Scientist: Here are the two chains, each numbered from its first residue.
Target, an Hsp20/alpha crystallin family protein from Deinococci: MDIERFGTTADLDELIAIRDRIDALSTRDVAADASRPRADLLDLGSALQLRMEVPGVTQEDLELALQGQDLLVAGIRETIEEGITAVFSERPNGPFHRVVRLPTEVDRTAVTAHLREGVLVVHMPKPRRAAGA
Starting binder, a 66-residue minibinder: MEKIKKILEKIVNSVKDKDQFFIFKIYLKKLMRKFKKDKKYLKRYIRKHLDDLEKKFGFSKIDIKQ

Co-folded model of the target and the binder:
Amino acid sequence: MDIERFGTTADLDELIAIRDRIDALSTRDVAADASRPRADLLDLGSALQLRMEVPGVTQEDLELALQGQDLLVAGIRETIEEGITAVFSERPNGPFHRVVRLPTEVDRTAVTAHLREGVLVVHMPKPRRAAGA
Amino acid sequence: MEKIKKILEKIVNSVKDKDQFFIFKIYLKKLMRKFKKDKKYLKRYIRKHLDDLEKKFGFSKIDIKQ
Repeated sequence: MDIERFGTTADLDELIAIRDRIDALSTRDVAADASRPRADLLDLGSALQLRMEVPGVTQEDLELALQGQDLLVAGIRETIEEGITAVFSERPNGPFHRVVRLPTEVDRTAVTAHLREGVLVVHMPKPRRAAGA
Repeated sequence: MEKIKKILEKIVNSVKDKDQFFIFKIYLKKLMRKFKKDKKYLKRYIRKHLDDLEKKFGFSKIDIKQ
């Protein structure tokens, strides 16, 4: 039964569902996502540092990127396993994203990120500059 | 196969902003982790389109360490 079949019905259904989730994000709730992770952006002098709360989110379900002076963080929270009934559920669930405008430029080649105890830490050294004078 | 390729191309061409792209990427990665090895061609095809979108948007990806 597991023939080399590109585009089985199950795979097609999942891809369509992904498209529908993406379309729903675009059309309904770009700015009002109350589930956006809380964060601090710190200026350490020689570096900027983002500290963002993402409890329960794994590295596989996070994406980080820089585009210009925008730090982009996106992820998916899956808080309750399939087949479990919640008596109540208040934790944010589903896709989230946050765009963080950086107030200074950073050295993209030196950026590091760690996920520890539900906190994403992104360390962004500022460019080393030869003294202009 | 052709149906999935067409749908994927349509979705890829409709991605207009960076937030959509990253959410799409995460969901696609989750889907690809479910693929059996007999879907090797489809995995390559999806990865090619993701790489093309990353180039189109000019992203510098940041790897996360634990």
Where does the binder sit?

Colleague: Against two surfaces of the target. One is a helical stretch, from Asp11 to Ser26, with greasy residues such as Leu12, Leu15, Ile18 and Ile22 among charged ones. The other is a set of strands, including Leu62 to Ile76, Pro95 to Val99 and Ala113 to Leu115. The acidic residues Glu60, Asp61, Glu63 and Glu78 lie near the strands. The binder's helix 1 faces the target's helix, its long helix 2 touches both surfaces, and its C-terminal tail pairs backbone to backbone with the target's strands. Structures and binding effects alike are computed by a prediction model; nothing here is measured.

Scientist: Start with p.Ile11Val in helix 1 and p.Tyr27Leu in helix 2. Would you expect this double mutant to loosen the binder's hold on the target?

Colleague: No, the predicted hold is about unchanged, so the parent sequence stays as it was. Ile11 packs on the target's Leu15 and Arg19; the shorter valine keeps only Arg19. Tyr27 packs on the target's Ile18, Arg21 and Ile76 and hydrogen-bonds to Arg21. Leucine loses that bond but keeps all three packing contacts, which may be why so little changes.

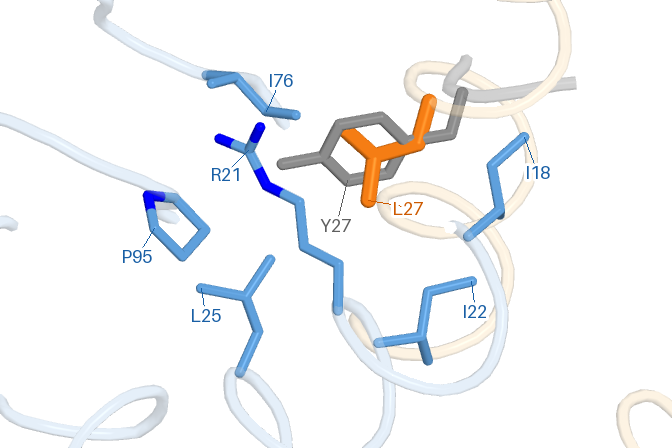
Close-up of p.Tyr27Leu, old side chain gray and new one orange, with target residues Ile18, Arg21, Ile22, Leu25, Ile76 and Pro95 in blue. In every panel, a dashed line is a polar contact in that particular model; only those that persist from model to model count as bonds in the text.

Scientist: Next is p.Lys30Arg, further along helix 2. Is it a favourable change for binding the target?

Colleague: Favourable, by prediction, and it becomes the parent sequence. Lys30 forms salt bridges with the target's Asp61 and Glu78. Arginine keeps both and also packs on the target's Ile76. The likely gain is that a larger side chain holds the same charges while covering a greasy neighbour.

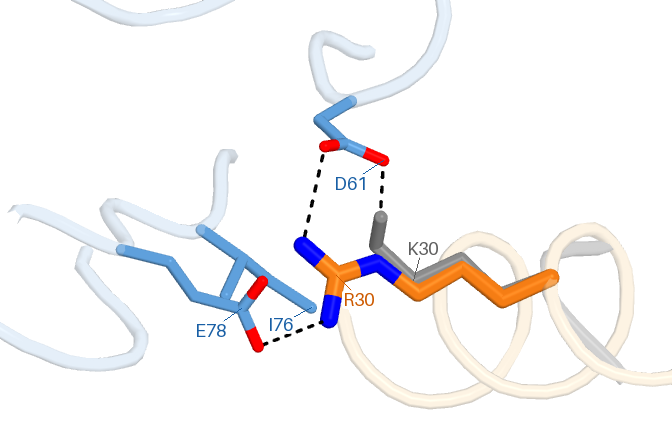
Close-up of p.Lys30Arg with target residues Asp61, Ile76 and Glu78.

Scientist: How does binding shift, if at all, with p.Lys16Thr, in the loop before helix 2, together with p.Ser60Arg in the tail?

Colleague: It doesn't shift noticeably in the prediction, and the parent sequence is kept. Residue 16 has no steady contact with the target before or after. Ser60 pairs through its backbone with the target's Leu66 and hydrogen-bonds to Arg108. Arg60 keeps the pairing, packs on Arg108 and bonds to its backbone, but puts two positive charges close together. That repulsion may offset the added contact.

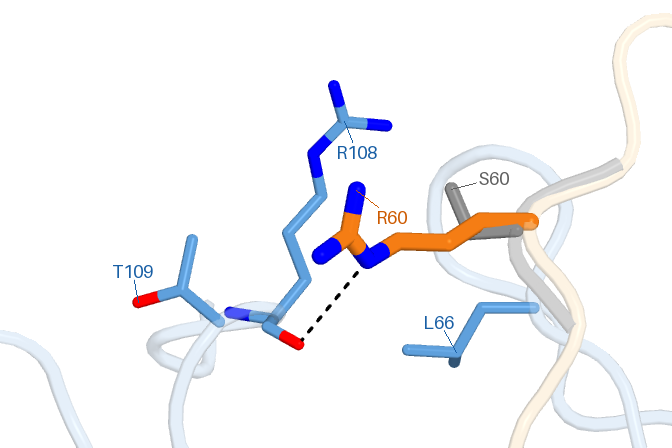
Close-up of p.Ser60Arg with target residues Leu66, Arg108 and Thr109.

Scientist: Would p.Ile7Arg in helix 1, made with p.Tyr27Asn in helix 2, loosen the hold?

Colleague: Yes, it is predicted to loosen, so this mutant is dropped. Arg7 still packs on the target's Leu12, as Ile7 does. Asn27 keeps Ile18 but loses the target's Arg21 and Ile76. Nearby, the binder's Lys18 and Asp19 lose their hydrogen bonds to the target's Gln67 and His97. A small polar side chain probably covers this greasy patch poorly, though the two swaps can't be separated.

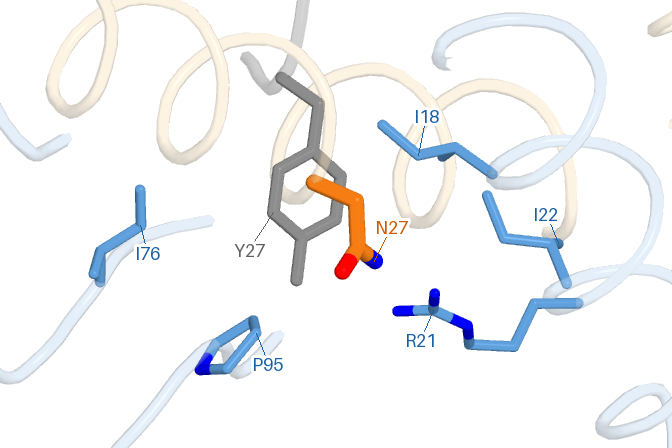
Close-up of p.Tyr27Asn with target residues Ile18, Arg21, Ile22, Ile76 and Pro95.

Scientist: Back to the tail, with p.Ser60Phe alone. Favourable or not?

Colleague: Favourable in the prediction, and carried forward. Phe60 keeps the backbone pairing with the target's Leu66. It gives up serine's hydrogen bond to Arg108 but packs on Arg108 and Thr109. A plausible reason is that a broad aromatic ring covers more of this spot than serine, without the extra positive charge that arginine brought.

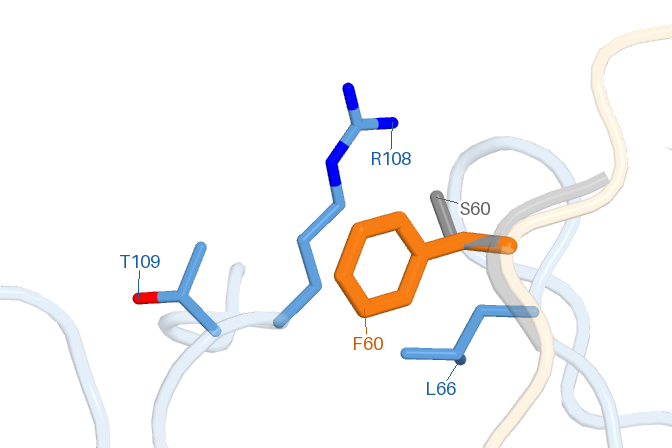
Close-up of p.Ser60Phe with target residues Leu66, Arg108 and Thr109.

Scientist: And two neighbours in helix 2, p.Arg30His with p.Leu31Phe: how does binding shift?

Colleague: Sharply downward, as modelled, so the parent sequence keeps Arg30 and Leu31. His30 still packs on the target's Ile76 and Glu78 and hydrogen-bonds to Glu78, but both salt bridges, to Asp61 and Glu78, are gone. Phe31 keeps leucine's contacts with the target's Glu14, Leu15 and Ile18 and adds Asp11. The lost charge pairing is a likely contributor, but the larger ring may also matter, since the binder's Ile11 and Ile23 lose contacts.

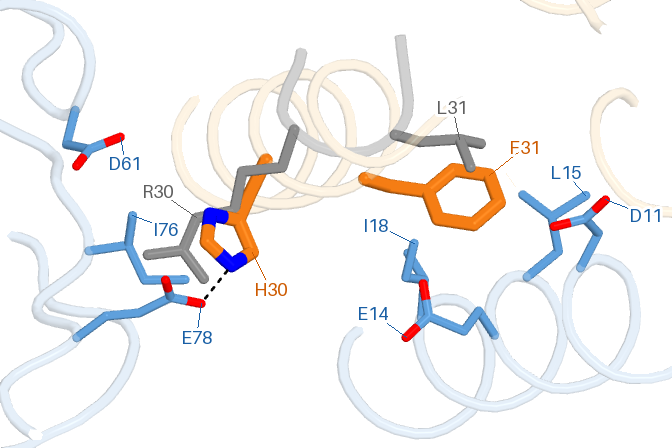
Close-up of p.Arg30His and p.Leu31Phe with target residues Asp11, Glu14, Leu15, Ile18, Asp61, Ile76 and Glu78.

Scientist: Would p.Ile4Met, near the start of helix 1, and p.Tyr41Leu, in helix 3, loosen the hold?

Colleague: No, the predicted hold stays about level, and neither swap is adopted. Neither residue has a steady target contact in the parent sequence. Met4 comes only loosely near the target's Asp11 and Leu15, while Leu41 packs on the target's Met1. The binder's Leu8 gains contact with Leu15 as Ile7 loses it. These small exchanges may simply cancel.

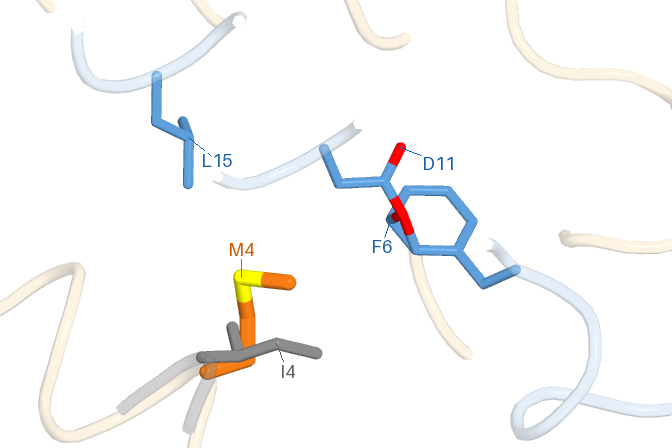
Close-up of p.Ile4Met with target residues Phe6, Asp11 and Leu15.

Scientist: Take a triple mutant: p.Ile4Val in helix 1, p.Gln20Leu in helix 2 and p.Lys39Tyr in the loop after it. Is it favourable?

Colleague: Neutral, by prediction; the parent sequence is unchanged. Val4 lies loosely near the target's Phe6 and Leu15. Gln20 hydrogen-bonds to the target's Ser26, whereas Leu20 packs on Leu25 and Ser26. Lys39 has a salt bridge with the target's Asp11, which Tyr39 exchanges for packing on Phe6. Polar contacts are traded for greasy ones, perhaps at about even value overall.

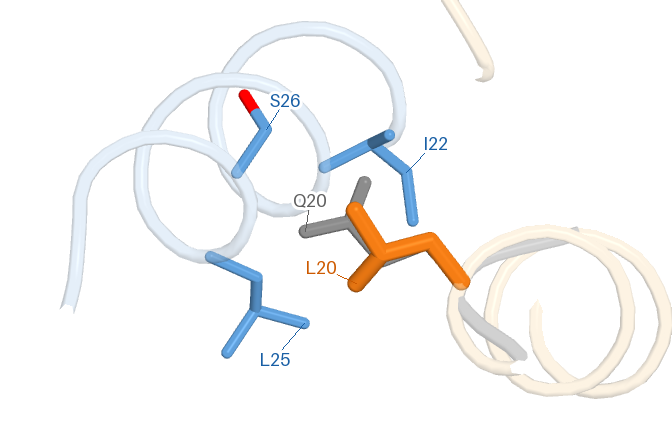
Close-up of p.Gln20Leu with target residues Ile22, Leu25 and Ser26.

Scientist: How does binding shift with p.Ile23Glu and p.Lys29Arg, both in helix 2?

Colleague: Far downward in the prediction, and both are left out. Ile23 packs on the target's Ile22, Leu25 and Pro95. Glu23 loses Ile22, though it gains a salt bridge with the target's Arg28. Arg29 keeps lysine's salt bridge with the target's Glu63 and adds bonds to the backbone of Glu60 and Leu62. An acid among greasy residues is the likelier problem, but no mutant tests either swap alone.

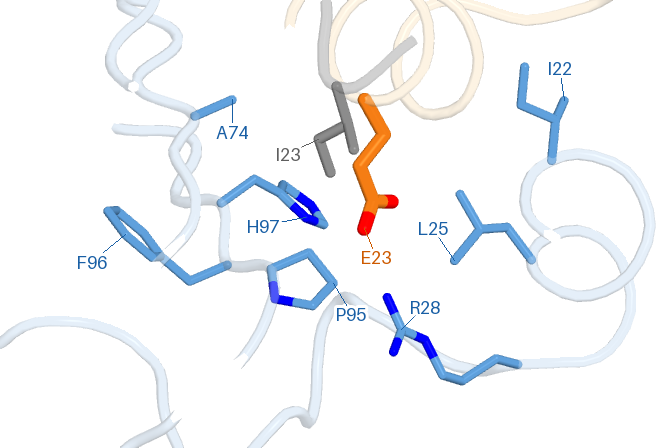
Close-up of p.Ile23Glu with target residues Ile22, Leu25, Arg28, Ala74, Pro95, Phe96 and His97.

Scientist: Would p.Gln20Asn in helix 2, paired with p.Phe59Lys in the tail, loosen the hold?

Colleague: Yes, it loosens in the prediction, so the parent sequence stands. Asn20 loses the hydrogen bond to the target's Ser26 and only grazes Ile22, Leu25 and Ser26. Phe59 packs on the target's Gln67; Lys59 has just a loose approach to Leu66. Binder Phe57 also loses its backbone hydrogen bond to Gln67. Shorter reach at 20 and lost packing at 59 could both contribute, in unknown shares.

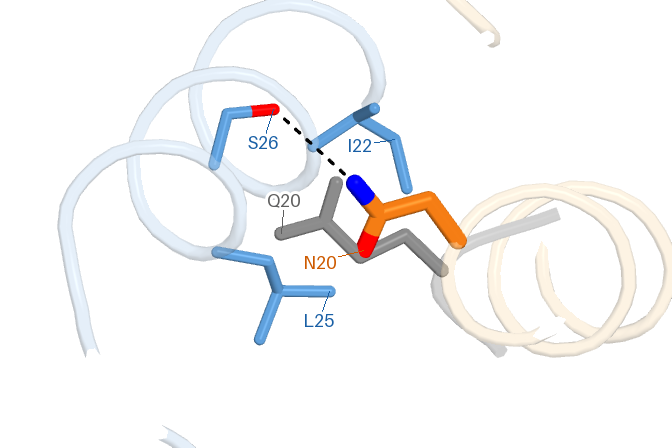
Close-up of p.Gln20Asn with target residues Ile22, Leu25 and Ser26.

Scientist: What about p.Ser14Thr, at the end of helix 1, and p.Lys16Glu, in the loop after it? Favourable?

Colleague: Neither favourable nor harmful, as computed, and the parent sequence remains. Neither position has a steady target contact before or after, which fits the flat result. Reversing the charge at 16 seems to matter little there.

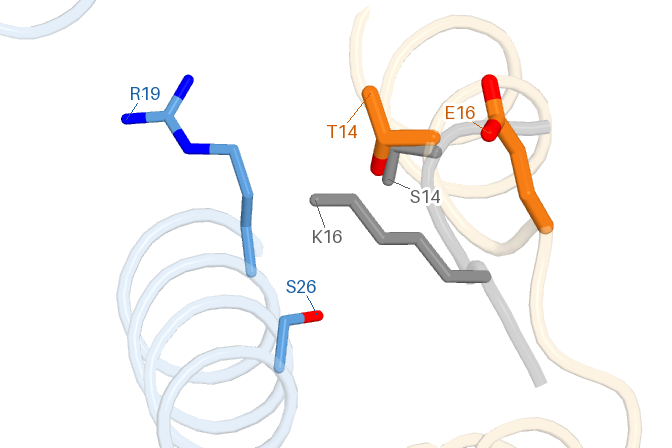
Close-up of p.Ser14Thr and p.Lys16Glu with target residues Arg19 and Ser26.

Scientist: How does binding shift with p.Phe22Leu in helix 2 and p.Lys61Ile in the tail?

Colleague: Upward, by prediction, and both swaps join the parent sequence. Phe22 packs on the target's Glu63 and Ala65; Leu22 keeps those and adds Leu72 and Ala74. Residue 61 stays loosely near the target's Glu63, Leu64 and Ala65 either way. Leucine may fit this greasy strand surface better than the bulkier ring, but the share owed to Ile61 is unknown.

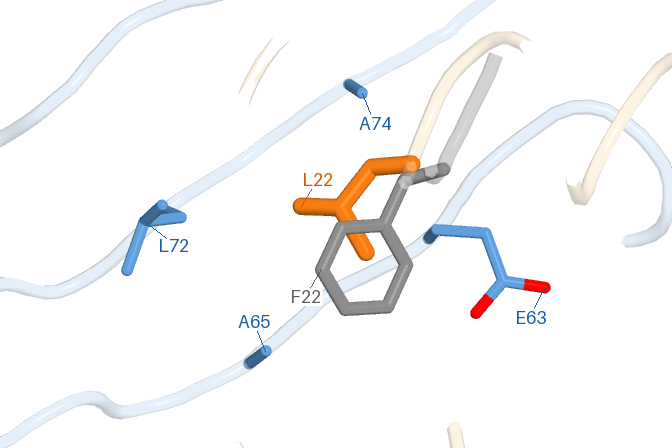
Close-up of p.Phe22Leu with target residues Glu63, Ala65, Leu72 and Ala74.

Scientist: Would p.Lys25Glu in helix 2 and p.Lys39Leu in the following loop loosen the hold?

Colleague: Yes, greatly, in the prediction; both lysines stay. Lys25 packs on the target's Glu63 and forms a salt bridge with it, while Glu25 sets two negative charges close together. At 39, loose contacts near the target's Glu4, Gly7, Thr8 and Asp11 become equally loose ones near Ile3, Phe6, Gly7 and Asp11. Charge repulsion at 25 probably contributes, though Leu39 can't be cleared.

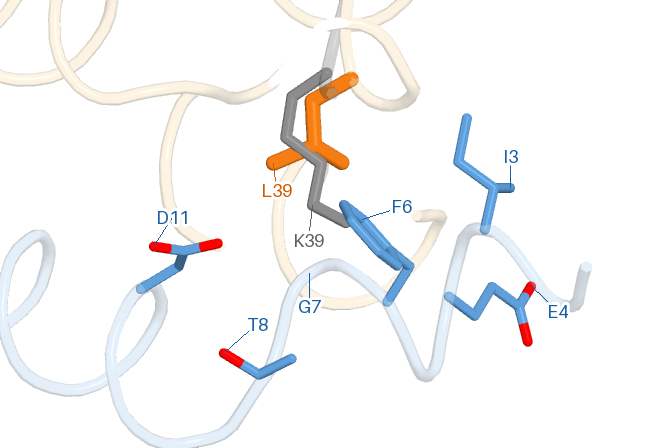
Close-up of p.Lys39Leu with target residues Ile3, Glu4, Phe6, Gly7, Thr8 and Asp11.

Scientist: Now p.Asp19Ile alone, near the start of helix 2. Is that favourable?

Colleague: Neutral in the prediction, so Asp19 is retained. Asp19 packs on the target's His97 and hydrogen-bonds to it; Ile19 keeps only the packing. Binder Ile23 gains the target's Ala74, while Leu22 loses Ala65 and Ile26 loses Ala74. The kept packing may make up for the lost bond.

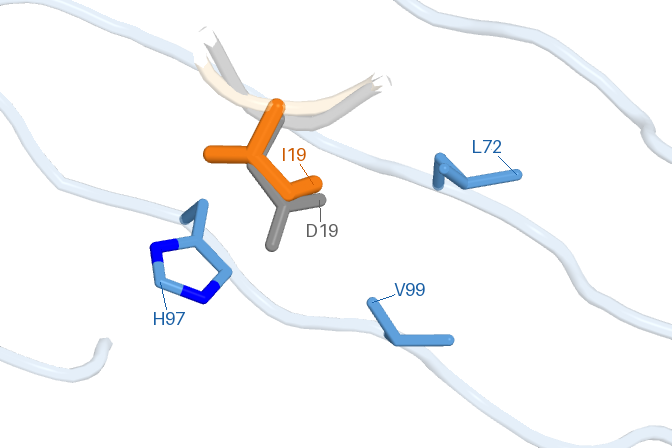
Close-up of p.Asp19Ile with target residues Leu72, His97 and Val99.

Scientist: How does binding shift when p.Gln20Ile in helix 2 is combined with p.Phe59Leu and p.Gln66Asn in the tail?

Colleague: It shifts upward, as predicted, and all three are carried forward. Ile20 swaps the hydrogen bond to the target's Ser26 for packing on Ser26 and Ile22. Leu59 keeps Gln67 but loses Ala65 and Leu72. Asn66 keeps its backbone hydrogen bond to Gln59 without the packing. Several contacts are lost overall, so the contacts don't explain the gain, and no single swap can take the credit.

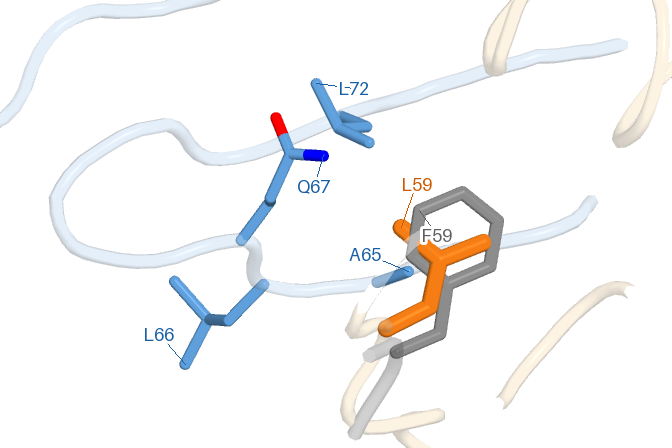
Close-up of p.Phe59Leu with target residues Ala65, Leu66, Gln67 and Leu72.

Scientist: Would p.Ile7Leu, in helix 1, loosen the hold?

Colleague: No, the hold is predicted to be about the same, and Ile7 stays. Leu7 keeps the target's Leu15 and Ile16 but loses Arg19. Binder Ile11 gains Leu15 while Ile4 loses it. The two side chains are similar in size and greasiness, which probably explains the small effect.

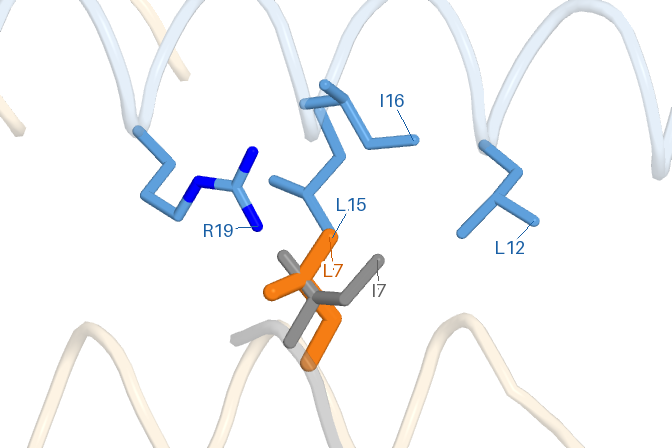
Close-up of p.Ile7Leu with target residues Leu12, Leu15, Ile16 and Arg19.

Scientist: Is p.Ile4Lys in helix 1, with p.Arg33Trp in helix 2, a favourable change?

Colleague: Unfavourable, by prediction, and the parent sequence is kept. Ile4 now packs on the target's Gly7, Leu12 and Leu15; Lys4 replaces that with a hydrogen bond to Gly7's backbone. Arg33 packs on the target's Glu60 and has a salt bridge with Asp61, whereas Trp33 has no steady contact. Lost greasy cover and lost charge pairing are both plausible causes.

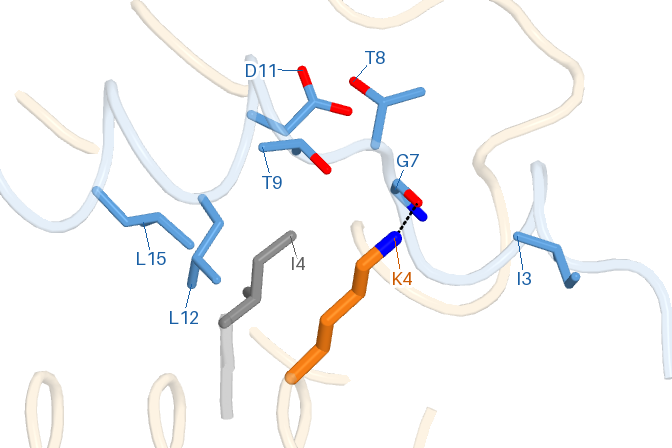
Close-up of p.Ile4Lys with target residues Ile3, Gly7, Thr8, Thr9, Asp11, Leu12 and Leu15.

Scientist: And p.Lys18Arg, at the start of helix 2: how does binding shift?

Colleague: It doesn't shift appreciably in the prediction, so Lys18 remains. Lys18 packs on the target's Gln67 and Leu72. Arg18 keeps both, packs on Asp70 as well, and adds a hydrogen bond to Gln67 and a salt bridge with Asp70. The contacts alone would suggest a gain, so they don't explain the level result.

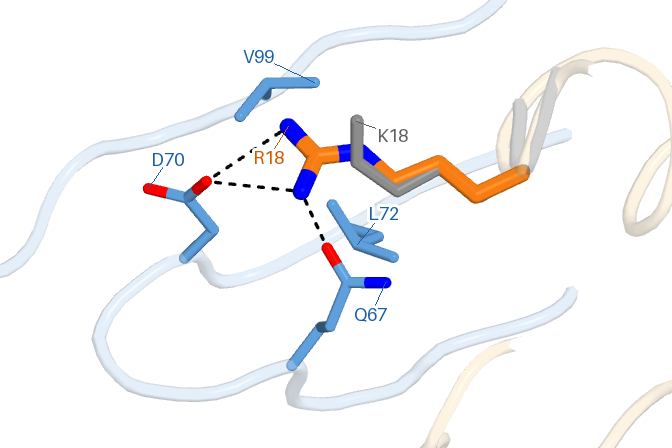
Close-up of p.Lys18Arg with target residues Gln67, Asp70, Leu72 and Val99.

Scientist: Which sequence is best overall?

Colleague: The parent sequence as it now stands, with Ile20, Leu22, Arg30, Leu59, Phe60, Ile61 and Asn66. It is predicted to bind far better than the starting binder, though whether it really binds is unknown.
Best design: MEKIKKILEKIVNSVKDKDIFLIFKIYLKRLMRKFKKDKKYLKRYIRKHLDDLEKKFGLFIIDIKN

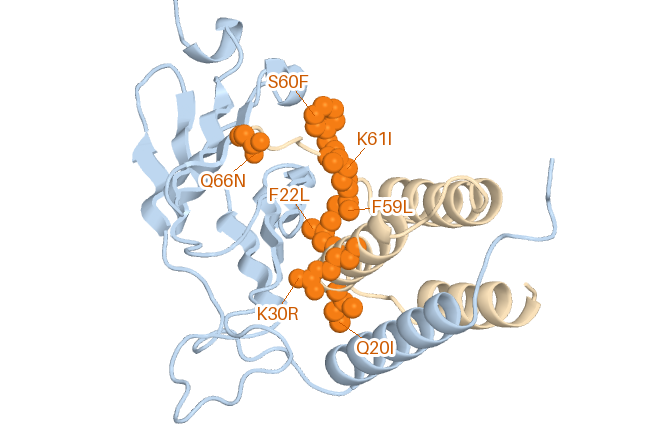
The whole final complex, target pale blue and binder pale orange, with side chains that differ from the start shown as orange spheres.

Scientist: So what does this target want from a binder?

Colleague: The predictions favor greasy side chains facing the target's helix. At binder positions 4 and 7, aliphatic swaps are tolerated, while the mutants carrying Lys4 or Arg7 do worse, each alongside a second swap. In the middle of helix 2, Leu22, Ile23, Ile26, Tyr27 and Leu31 cover greasy residues on both surfaces. Leucine can stand in for Tyr27, but asparagine there, or glutamate at 23, appears only in losing pairs.

Around that core, positive charge suits the target's acids. Arg30 is the clearest case, improving on lysine by itself. Lys25 and Lys29 face Glu63, Arg33 faces Asp61 and Lys34 faces Glu14. An acid at 25 is best avoided, and so is losing the charge at 30 or 33, although those warnings come from paired swaps.

In the tail, backbone pairing with the target's strands needs to be preserved, and Phe60 beside Arg108 is favored over serine, where arginine brings no clear gain. Leu59 and Ile20 belong to a winning combination, but their separate worth is unresolved. Positions 14 and 16 touch nothing steadily, so they are poor places to look for improvement.